A phenylalanine in a loop, flanked by small and aliphatic residues, is the most distinctive feature of this site on archaeal elongation factor 1-beta. The binder is a 123-residue nanobody. Every structure and binding outcome here is a computational prediction, and none comes from an assay.

Target sequence: MELNLAVNMRIMPEGVETDLNEIKEKLNGIVEKYGKVNSADAKPIAFGLKALEVVVLLNDKKGGTDEIQAEISKIFGVGEVDVTGMTLI

Starting nanobody: EVQLVESGGGLVQPGGSLRLSCAASGFTFSDADLSWVRQAPGKGLEWIGTILASGTAFYNPSLKSLVTISRDNSKNTLYLQMNSLRAEDTATYYCAAVESYAGGYGVDNTDYWGQGTTVTVSS

The two are predicted to dock like this:
């Protein structure tokens, strides 16, 4: 199946001391069931707080967005996962 | 013209509660992530928390049980509710907004700051 859907997600940590690299390392294991992690980058939100901005490539007919979001939310240290955009490529 | 104006500060007794307001104008409030930061006399800046455009709030862990941040997009107003105030909460309280049209330039992404409102906790 072709990976033709880019899904943008914003992963908010529980707090300022959360290690975003530990969260980032677990993304591939979750996403590979459905597609591929295209990118995952830490971005500053406020003084000392960062979030992960992640792009996941999926197939639009196979889906997997809701499942990925739910599984990422279960990772230790994750506070909130928001889908911020979807784009057919 | 972008403006952020804090209000609601003043003298309050220990154990008391106070709600600060931040009235915003000159930008699209509903798209902005908004923060509260404070500075006690002779100390550096201390981040209190950040509320996203979605309404989800994140807090400094040391303050999480004492404060609540909320927003009212229909009034372009950010709020900070503080409870069980103590002398160590005496500070100037600032609201800040990030509007990231050119995003990613600096370490601190806060583009706009208010003038601050002073809270004094004293018996």
């Amino acid at each position: 199946m072709e990976l033709n859907l880019a899904v943008n997600m914003r992963i908010m940590p529980e707090g300022v001391e959360t290690d975003l690299n530990e969260i980032k390392e677990k993304l591939n294991g979750i996403v590979e069931k459905y597609g591929k992690v295209n990118s995952a980058d830490a971005k500053p939100i406020a003084f000392g707080l960062k979030a992960l901005e992640v792009v996941v490539l999926l197939n639009d007919k196979k889906g997997g967005t809701d499942e990925i979001q739910a599984e990422i939310s279960k990772i230790f240290g994750v506070g909130e996962v928001d889908v911020t955009g979807m784009t057919l490529i | 013209e972008v403006q952020l104006v804090e209000s609601g500060g003043g003298l309050v007794q220990p154990g008391g509660s106070l709600r600060l307001s931040c009235a915003a104008s000159g930008f699209t409030f509903s798209d902005a992530d908004l923060s509260w930061v404070r500075q006690a006399p002779g100390k550096g800046l201390e981040w209190i928390g950040t509320i996203l455009a979605s309404g989800t709030a994140f807090y400094n862990p040391s303050l999480k049980s004492l404060v609540t941040i909320s927003r009212d997009n229909s009034k372009n107003t950010l709020y900070l509710q503080m409870n069980s105030l103590r002398a160590e909460d005496t500070a100037t309280y600032y609201c800040a907004a990030v509007e990231s049209y050119a995003g990613g330039y600096g370490v601190d992404n806060t583009d706009y700051w208010g003038q601050g409102t002073t809270v004094t906790v004293s018996s």

Numbering runs sequentially along each chain rather than by an antibody scheme. Each mutant is built on the incumbent, the best design so far, and compared with it. The first incumbent is the starting nanobody, which cannot be placed reliably on the target.

## Mutant 1: positions 58 and 101

In this binder, Phe58→Ile/Tyr101→Glu reduces predicted binding. CDR2 and CDR3 each give up an aromatic ring, and CDR3 gains a negative charge. Neither design has a dependable pose, so there are no contacts to explain the decline.

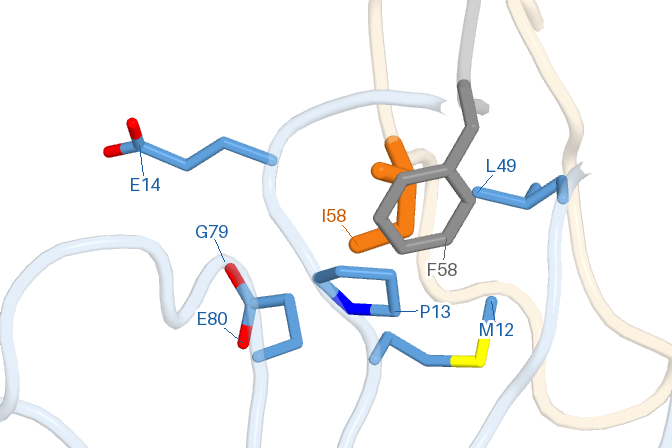
Phe58→Ile near target Met12, Pro13 and Leu49, with the old side chain gray, the new one orange and target residues blue. These views use one predicted model apiece and draw its polar contacts as dashes; some don't hold up in repeat predictions, and the text doesn't count them.

## Mutant 2: positions 33 and 99

With Asp33→Gly/Glu99→Val in place, modelled binding is weaker than for the incumbent. The pair removes one carboxylate from CDR1 and another from CDR3. The binding mode stays unresolved, and we cannot tell which replacement costs more.

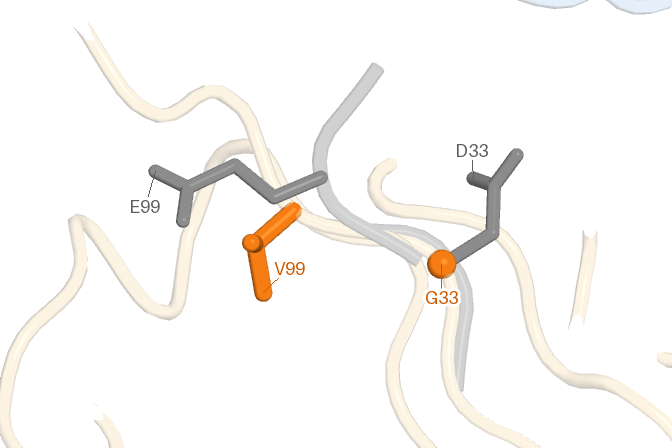
Asp33→Gly/Glu99→Val, with the old binder laid onto the new pose and no target residue close enough to draw.

## Mutant 3: position 58

Taken on its own, Phe58→Trp appears to disfavor binding in the predictions. This CDR2 position stays aromatic, and the nanobody still finds no settled orientation. A larger ring surface alone is apparently no remedy.

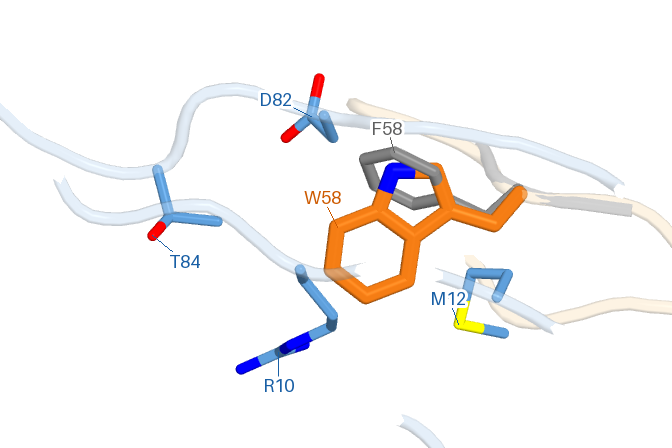
Phe58→Trp near target Arg10, Met12, Asp82 and Thr84, with the old binder laid onto the new pose.

## Mutant 4: positions 33 and 108

The takeaway for Asp33→Leu/Asp108→Val is that predicted binding deteriorates. Acidic side chains in CDR1 and CDR3 become hydrophobic, but no trustworthy complex emerges to show why that hurts. The starting design remains the incumbent.

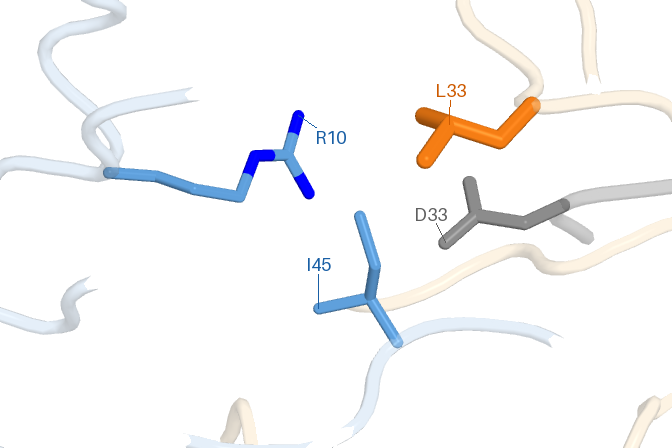
Asp33→Leu near target Arg10 and Ile45.

## Mutant 5: position 58

For the Phe58→Tyr mutant, predicted affinity rises sharply, and it becomes the incumbent. The nanobody now has a defined pose. Its Tyr58 lies against target Met12, Gly15, Val16 and Leu49 and hydrogen-bonds to the backbone of target Pro13.

The only chemical addition is a hydroxyl. The likely reading is that the ring suits this largely nonpolar patch, while the hydroxyl fixes its position through a bond phenylalanine cannot make. Tryptophan also has a donor, but in a different place on a bulkier ring.

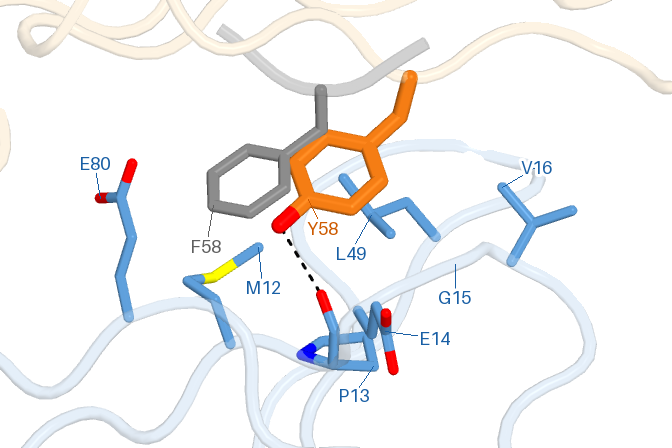
Phe58→Tyr among target Met12, Pro13, Gly15, Val16 and Leu49.

## Mutant 6: position 106

Introduce Gly106→Tyr and you get essentially no shift in computed binding. The CDR3 glycine has no lasting contact with the target, and the tyrosine only grazes target Glu53. The ring probably buries too little to matter, and it is not kept.

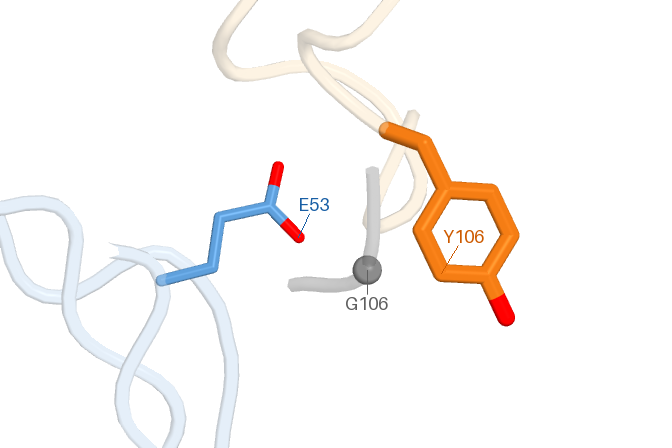
Gly106→Tyr near target Glu53, with the old binder laid onto the new pose.

## Mutant 7: positions 52 and 106

In this binder, Leu52→Phe/Gly106→Arg greatly reduces predicted binding. Leu52 in CDR2 rests against target Met12, whereas Gly106 has no regular partner, and the mutant loses its defined pose. A rigid ring may crowd the methionine that binder Tyr58 also uses, though the arginine could share the blame.

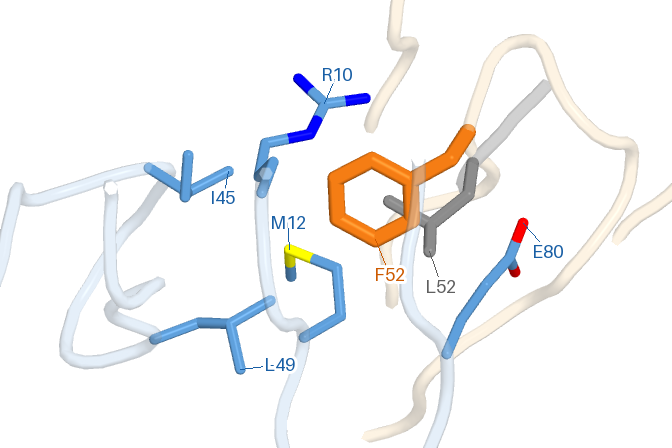
Leu52→Phe near target Arg10, Met12, Leu49 and Glu80.

## Mutant 8: position 50

With Thr50→Ile in place, modelled binding is far weaker than for the incumbent. The CDR2 threonine packs against target Leu49, but isoleucine only brushes that residue and target Ile45, and the pose shifts. Binder Leu45 loses target Phe47, and binder Trp47 loses target Val16 and Gly48. A new contact between binder Asn60 and target Phe47 evidently does not compensate. Even modest extra bulk here seems to lever the framework off the target's loops.

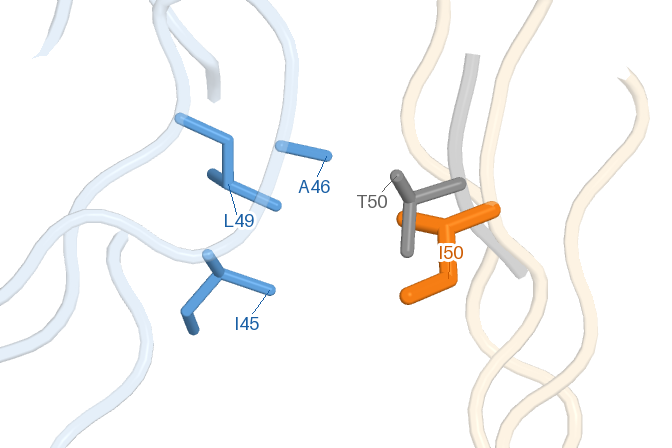
Thr50→Ile beside target Ile45, Ala46 and Leu49.

## Mutant 9: positions 35 and 58

For Ser35→Arg/Tyr58→Phe, the upshot is that predicted binding deteriorates severely. Ser35 in CDR1 only skims target Ala46, while Tyr58 holds the hydrogen bond to target Pro13, and no reliable pose survives their replacement. Reverting position 58 undoes the earlier gain and could explain the whole loss, so we learn little about the arginine.

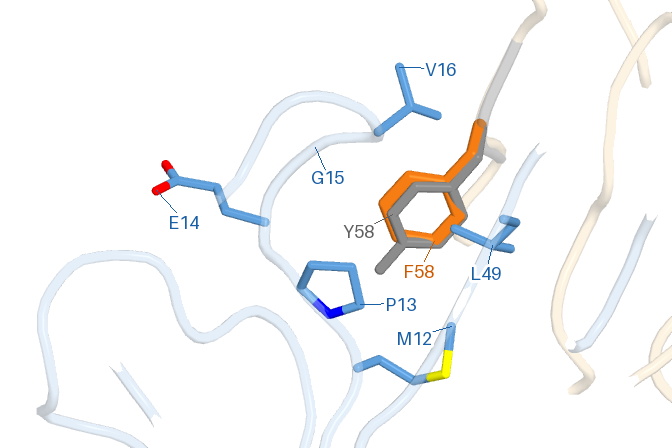
Tyr58→Phe near target Met12, Pro13 and Val16, with the mutant laid onto the incumbent's pose.

## Mutant 10: positions 35 and 58

For the Ser35→Phe/Tyr58→Trp mutant, computed affinity falls far below the incumbent's. Both side chains grow, one beside target Ala46 and the other on the patch around target Met12, and the placement becomes uncertain. The indole probably cannot reproduce tyrosine's hydrogen-bond geometry, consistent with mutant 3, and binder Phe35 may add crowding.

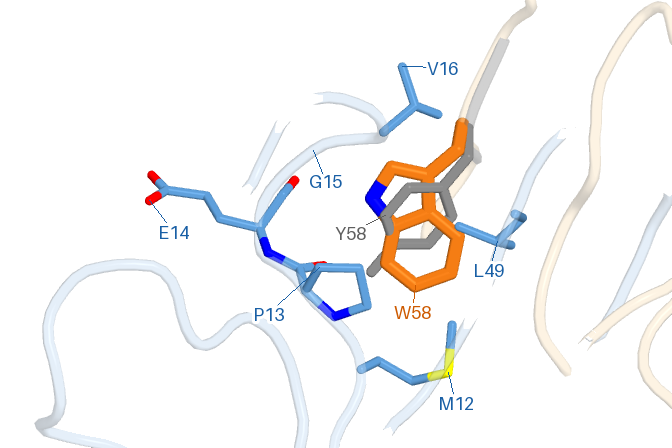
Tyr58→Trp near target Met12, Pro13 and Leu49, with the mutant laid onto the incumbent's pose.

## Mutant 11: position 104

Taken on its own, Gly104→Gln appears neutral for predicted binding. Neither residue makes a persistent contact with the target, so this part of CDR3 seems to have room for a polar side chain without profiting from it. The incumbent keeps its glycine.

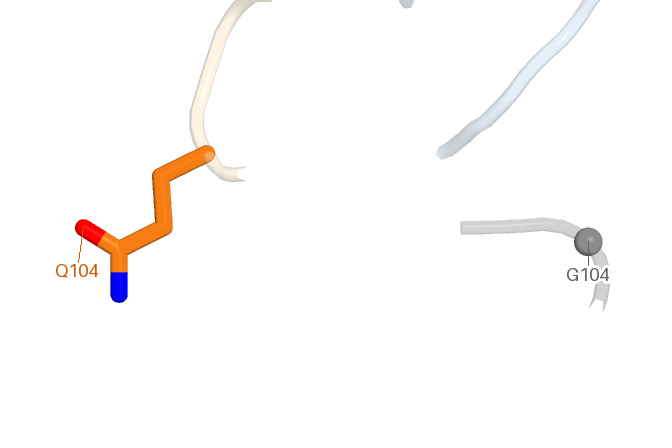
Gly104→Gln, with the old binder laid onto the new pose and no target residue near enough to draw.

## Mutant 12: position 58

Introduce Tyr58→Gly and you get a steep decline in modelled binding. Glycine offers nothing to replace the ring's packing against target Met12, Gly15, Val16 and Leu49, or the bond to target Pro13, and the pose is no longer well defined. As a single replacement, this is good evidence that the tyrosine anchors the complex, although added backbone flexibility may contribute.

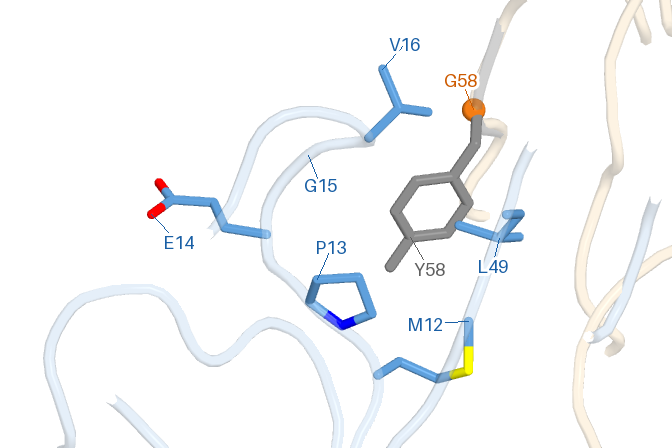
Tyr58→Gly near target Met12, Pro13, Val16 and Leu49, with the mutant laid onto the incumbent's pose.

## Mutant 13: positions 54 and 56

In this binder, Ser54→Asn/Thr56→Ile sharply reduces predicted binding. Both original CDR2 residues hydrogen-bond to target Glu80, whose carboxylate is a natural partner for hydroxyls. Isoleucine's side chain cannot donate, and asparagine puts its donor farther out. That may be why the mutant has no convincing pose, but the two effects cannot be separated.

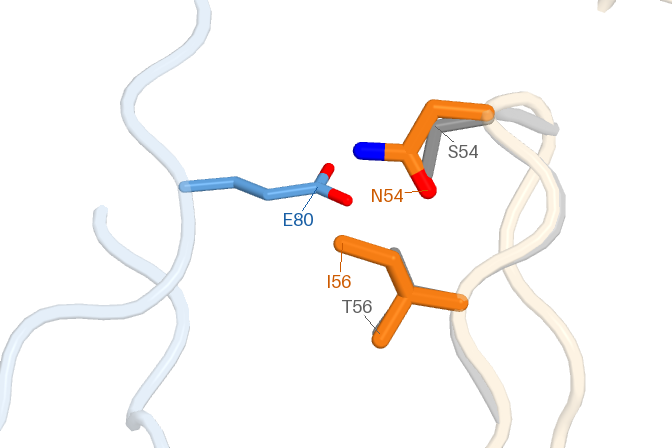
Ser54→Asn/Thr56→Ile beside target Glu80, with the mutant laid onto the incumbent's pose.

## Mutant 14: positions 58 and 104

With Tyr58→Ile/Gly104→Ser in place, binding is expected to be much weaker than for the incumbent. The nanobody cannot be positioned with confidence. Isoleucine is hydrophobic but lacks both the flat ring and the hydroxyl for target Pro13. It is the likelier cause, since binder position 104 has no stable contact and tolerates glutamine.

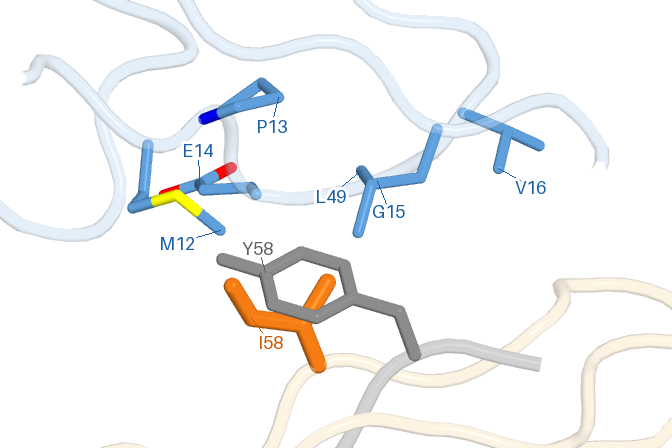
Tyr58→Ile among target Met12, Pro13, Val16 and Leu49.

## Mutant 15: position 54

The takeaway for Ser54→Ala is that computed binding deteriorates. Removing the hydroxyl turns a hydrogen bond with target Glu80 into a glancing contact. This isolates the serine and suggests that its bond is useful, though the penalty is smaller than for the pair in mutant 13.

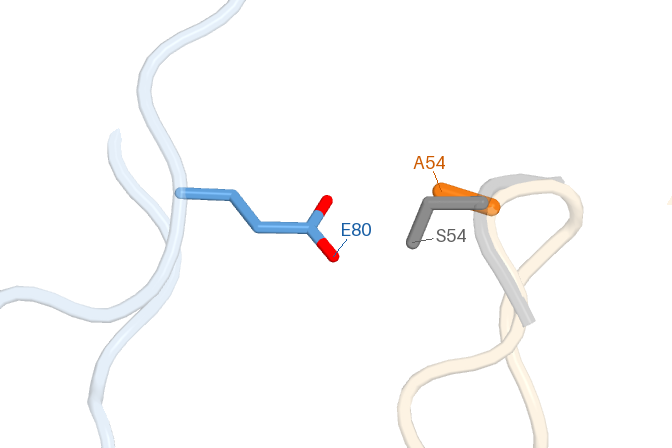
Ser54→Ala beside target Glu80.

## Mutant 16: positions 56 and 99

For the Thr56→Lys/Glu99→Gly mutant, predicted affinity rises, and both replacements join Tyr58 in the incumbent. Position 56 gives up its hydrogen bond to target Glu80, and the longer, positive lysine instead forms a salt bridge with target Glu14 and a hydrogen bond to its backbone.

Position 99 in CDR3 has no consistent contact before or after, although removing its charge could ease the approach to an acidic surface. The lysine offers the more visible explanation, but neither replacement is tested alone.

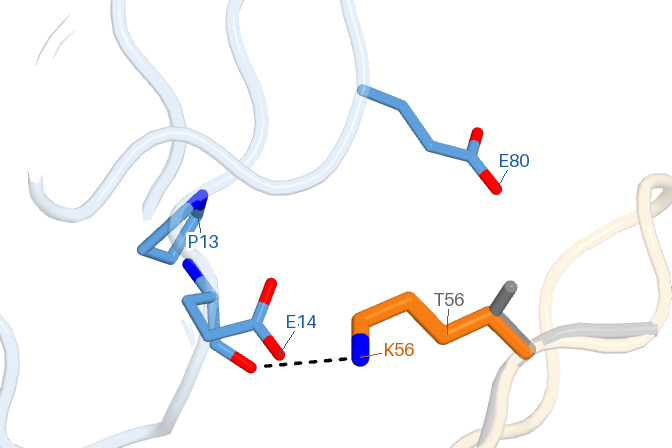
Thr56→Lys near target Pro13, Glu14 and Glu80.

## Mutant 17: positions 33 and 58

Introduce Asp33→Tyr/Tyr58→Trp and you get a large decline in predicted binding. The pair removes the salt bridge from CDR1 to target Arg10 along with the tyrosine bonded to target Pro13, leaving no credible pose. Every mutant carrying Trp58 has fared poorly, so the value of the salt bridge itself stays open.

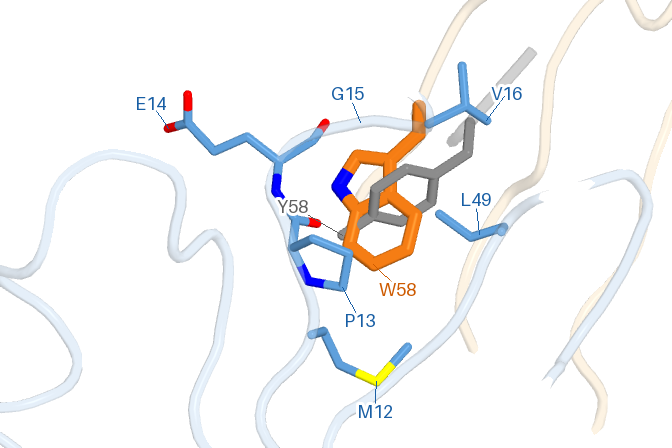
Tyr58→Trp near target Met12, Pro13, Gly15 and Val16.

## Mutant 18: positions 56 and 100

In this binder, Lys56→Arg/Ser100→Arg boosts predicted binding, and both replacements are kept. Arg56 retains the hydrogen bond to the backbone of target Glu14 and lies against target Gly79, though the salt bridge is gone. In CDR3, Ser100 lightly touches target Arg10, whereas Arg100 has no steady partner.

Elsewhere, binder Leu52 gains packing against target Glu80, and binder Tyr101 against target Ile45. The benefit may therefore come from a closer overall fit, which we cannot assign to either arginine.

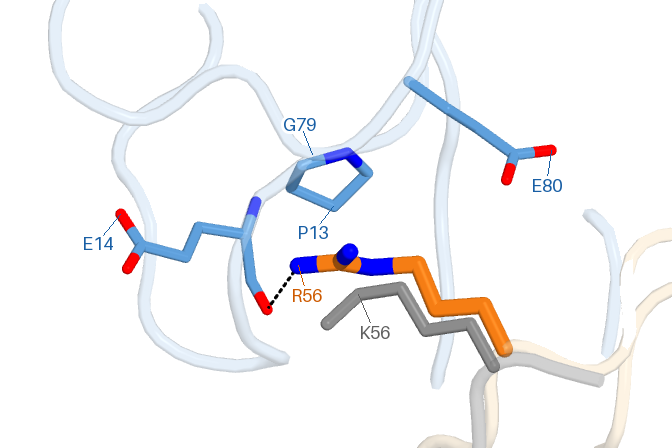
Lys56→Arg near target Pro13, Glu14, Gly79 and Glu80.

## What the target wants from a binder

The best design is mutant 18, which differs from the start by Thr56→Arg/Phe58→Tyr/Glu99→Gly/Ser100→Arg. Its predicted binding is far better than the starting nanobody's, and its interface is modelled with moderate confidence.

Final nanobody: EVQLVESGGGLVQPGGSLRLSCAASGFTFSDADLSWVRQAPGKGLEWIGTILASGRAYYNPSLKSLVTISRDNSKNTLYLQMNSLRAEDTATYYCAAVGRYAGGYGVDNTDYWGQGTTVTVSS

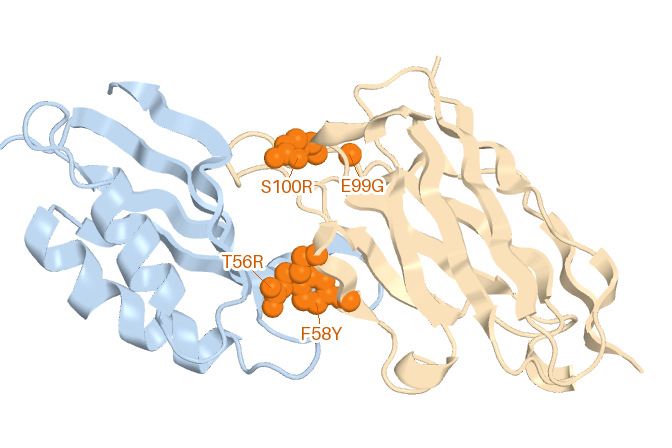
The whole final complex, with the target pale blue, the binder pale orange and side chains that differ from the start as orange spheres.

Above all, the predictions favor tyrosine at binder position 58, with its ring on the patch formed by target Met12, Val16 and Leu49 and a hydrogen bond to the backbone of target Pro13. Nearby in CDR2, they favor a small hydroxyl at 54 for target Glu80. A long, basic side chain at 56 reaches target Glu14 and features in both later gains, each time alongside a CDR3 replacement.

The framework supplies a hydrophobic seat for target Phe47 through binder Val37, Leu45, Trp47 and Trp113. Binder Asp33 pairs with target Arg10, binder Tyr101 rests on target Lys43, Ile45 and Glu53, and binder Tyr105 hydrogen-bonds to target Asn8. The case for keeping these comes from their modelled contacts, since none is replaced on its own.

Larger side chains tried singly at binder positions 104 and 106 bring no predicted gain. The predictions disfavor every alternative to Tyr58 tried, isoleucine in place of Thr50 and loss of the Ser54 hydroxyl. Less certainly, because the evidence comes from paired replacements, they also argue against added bulk at 35 or 52 and against giving up the acid at 33.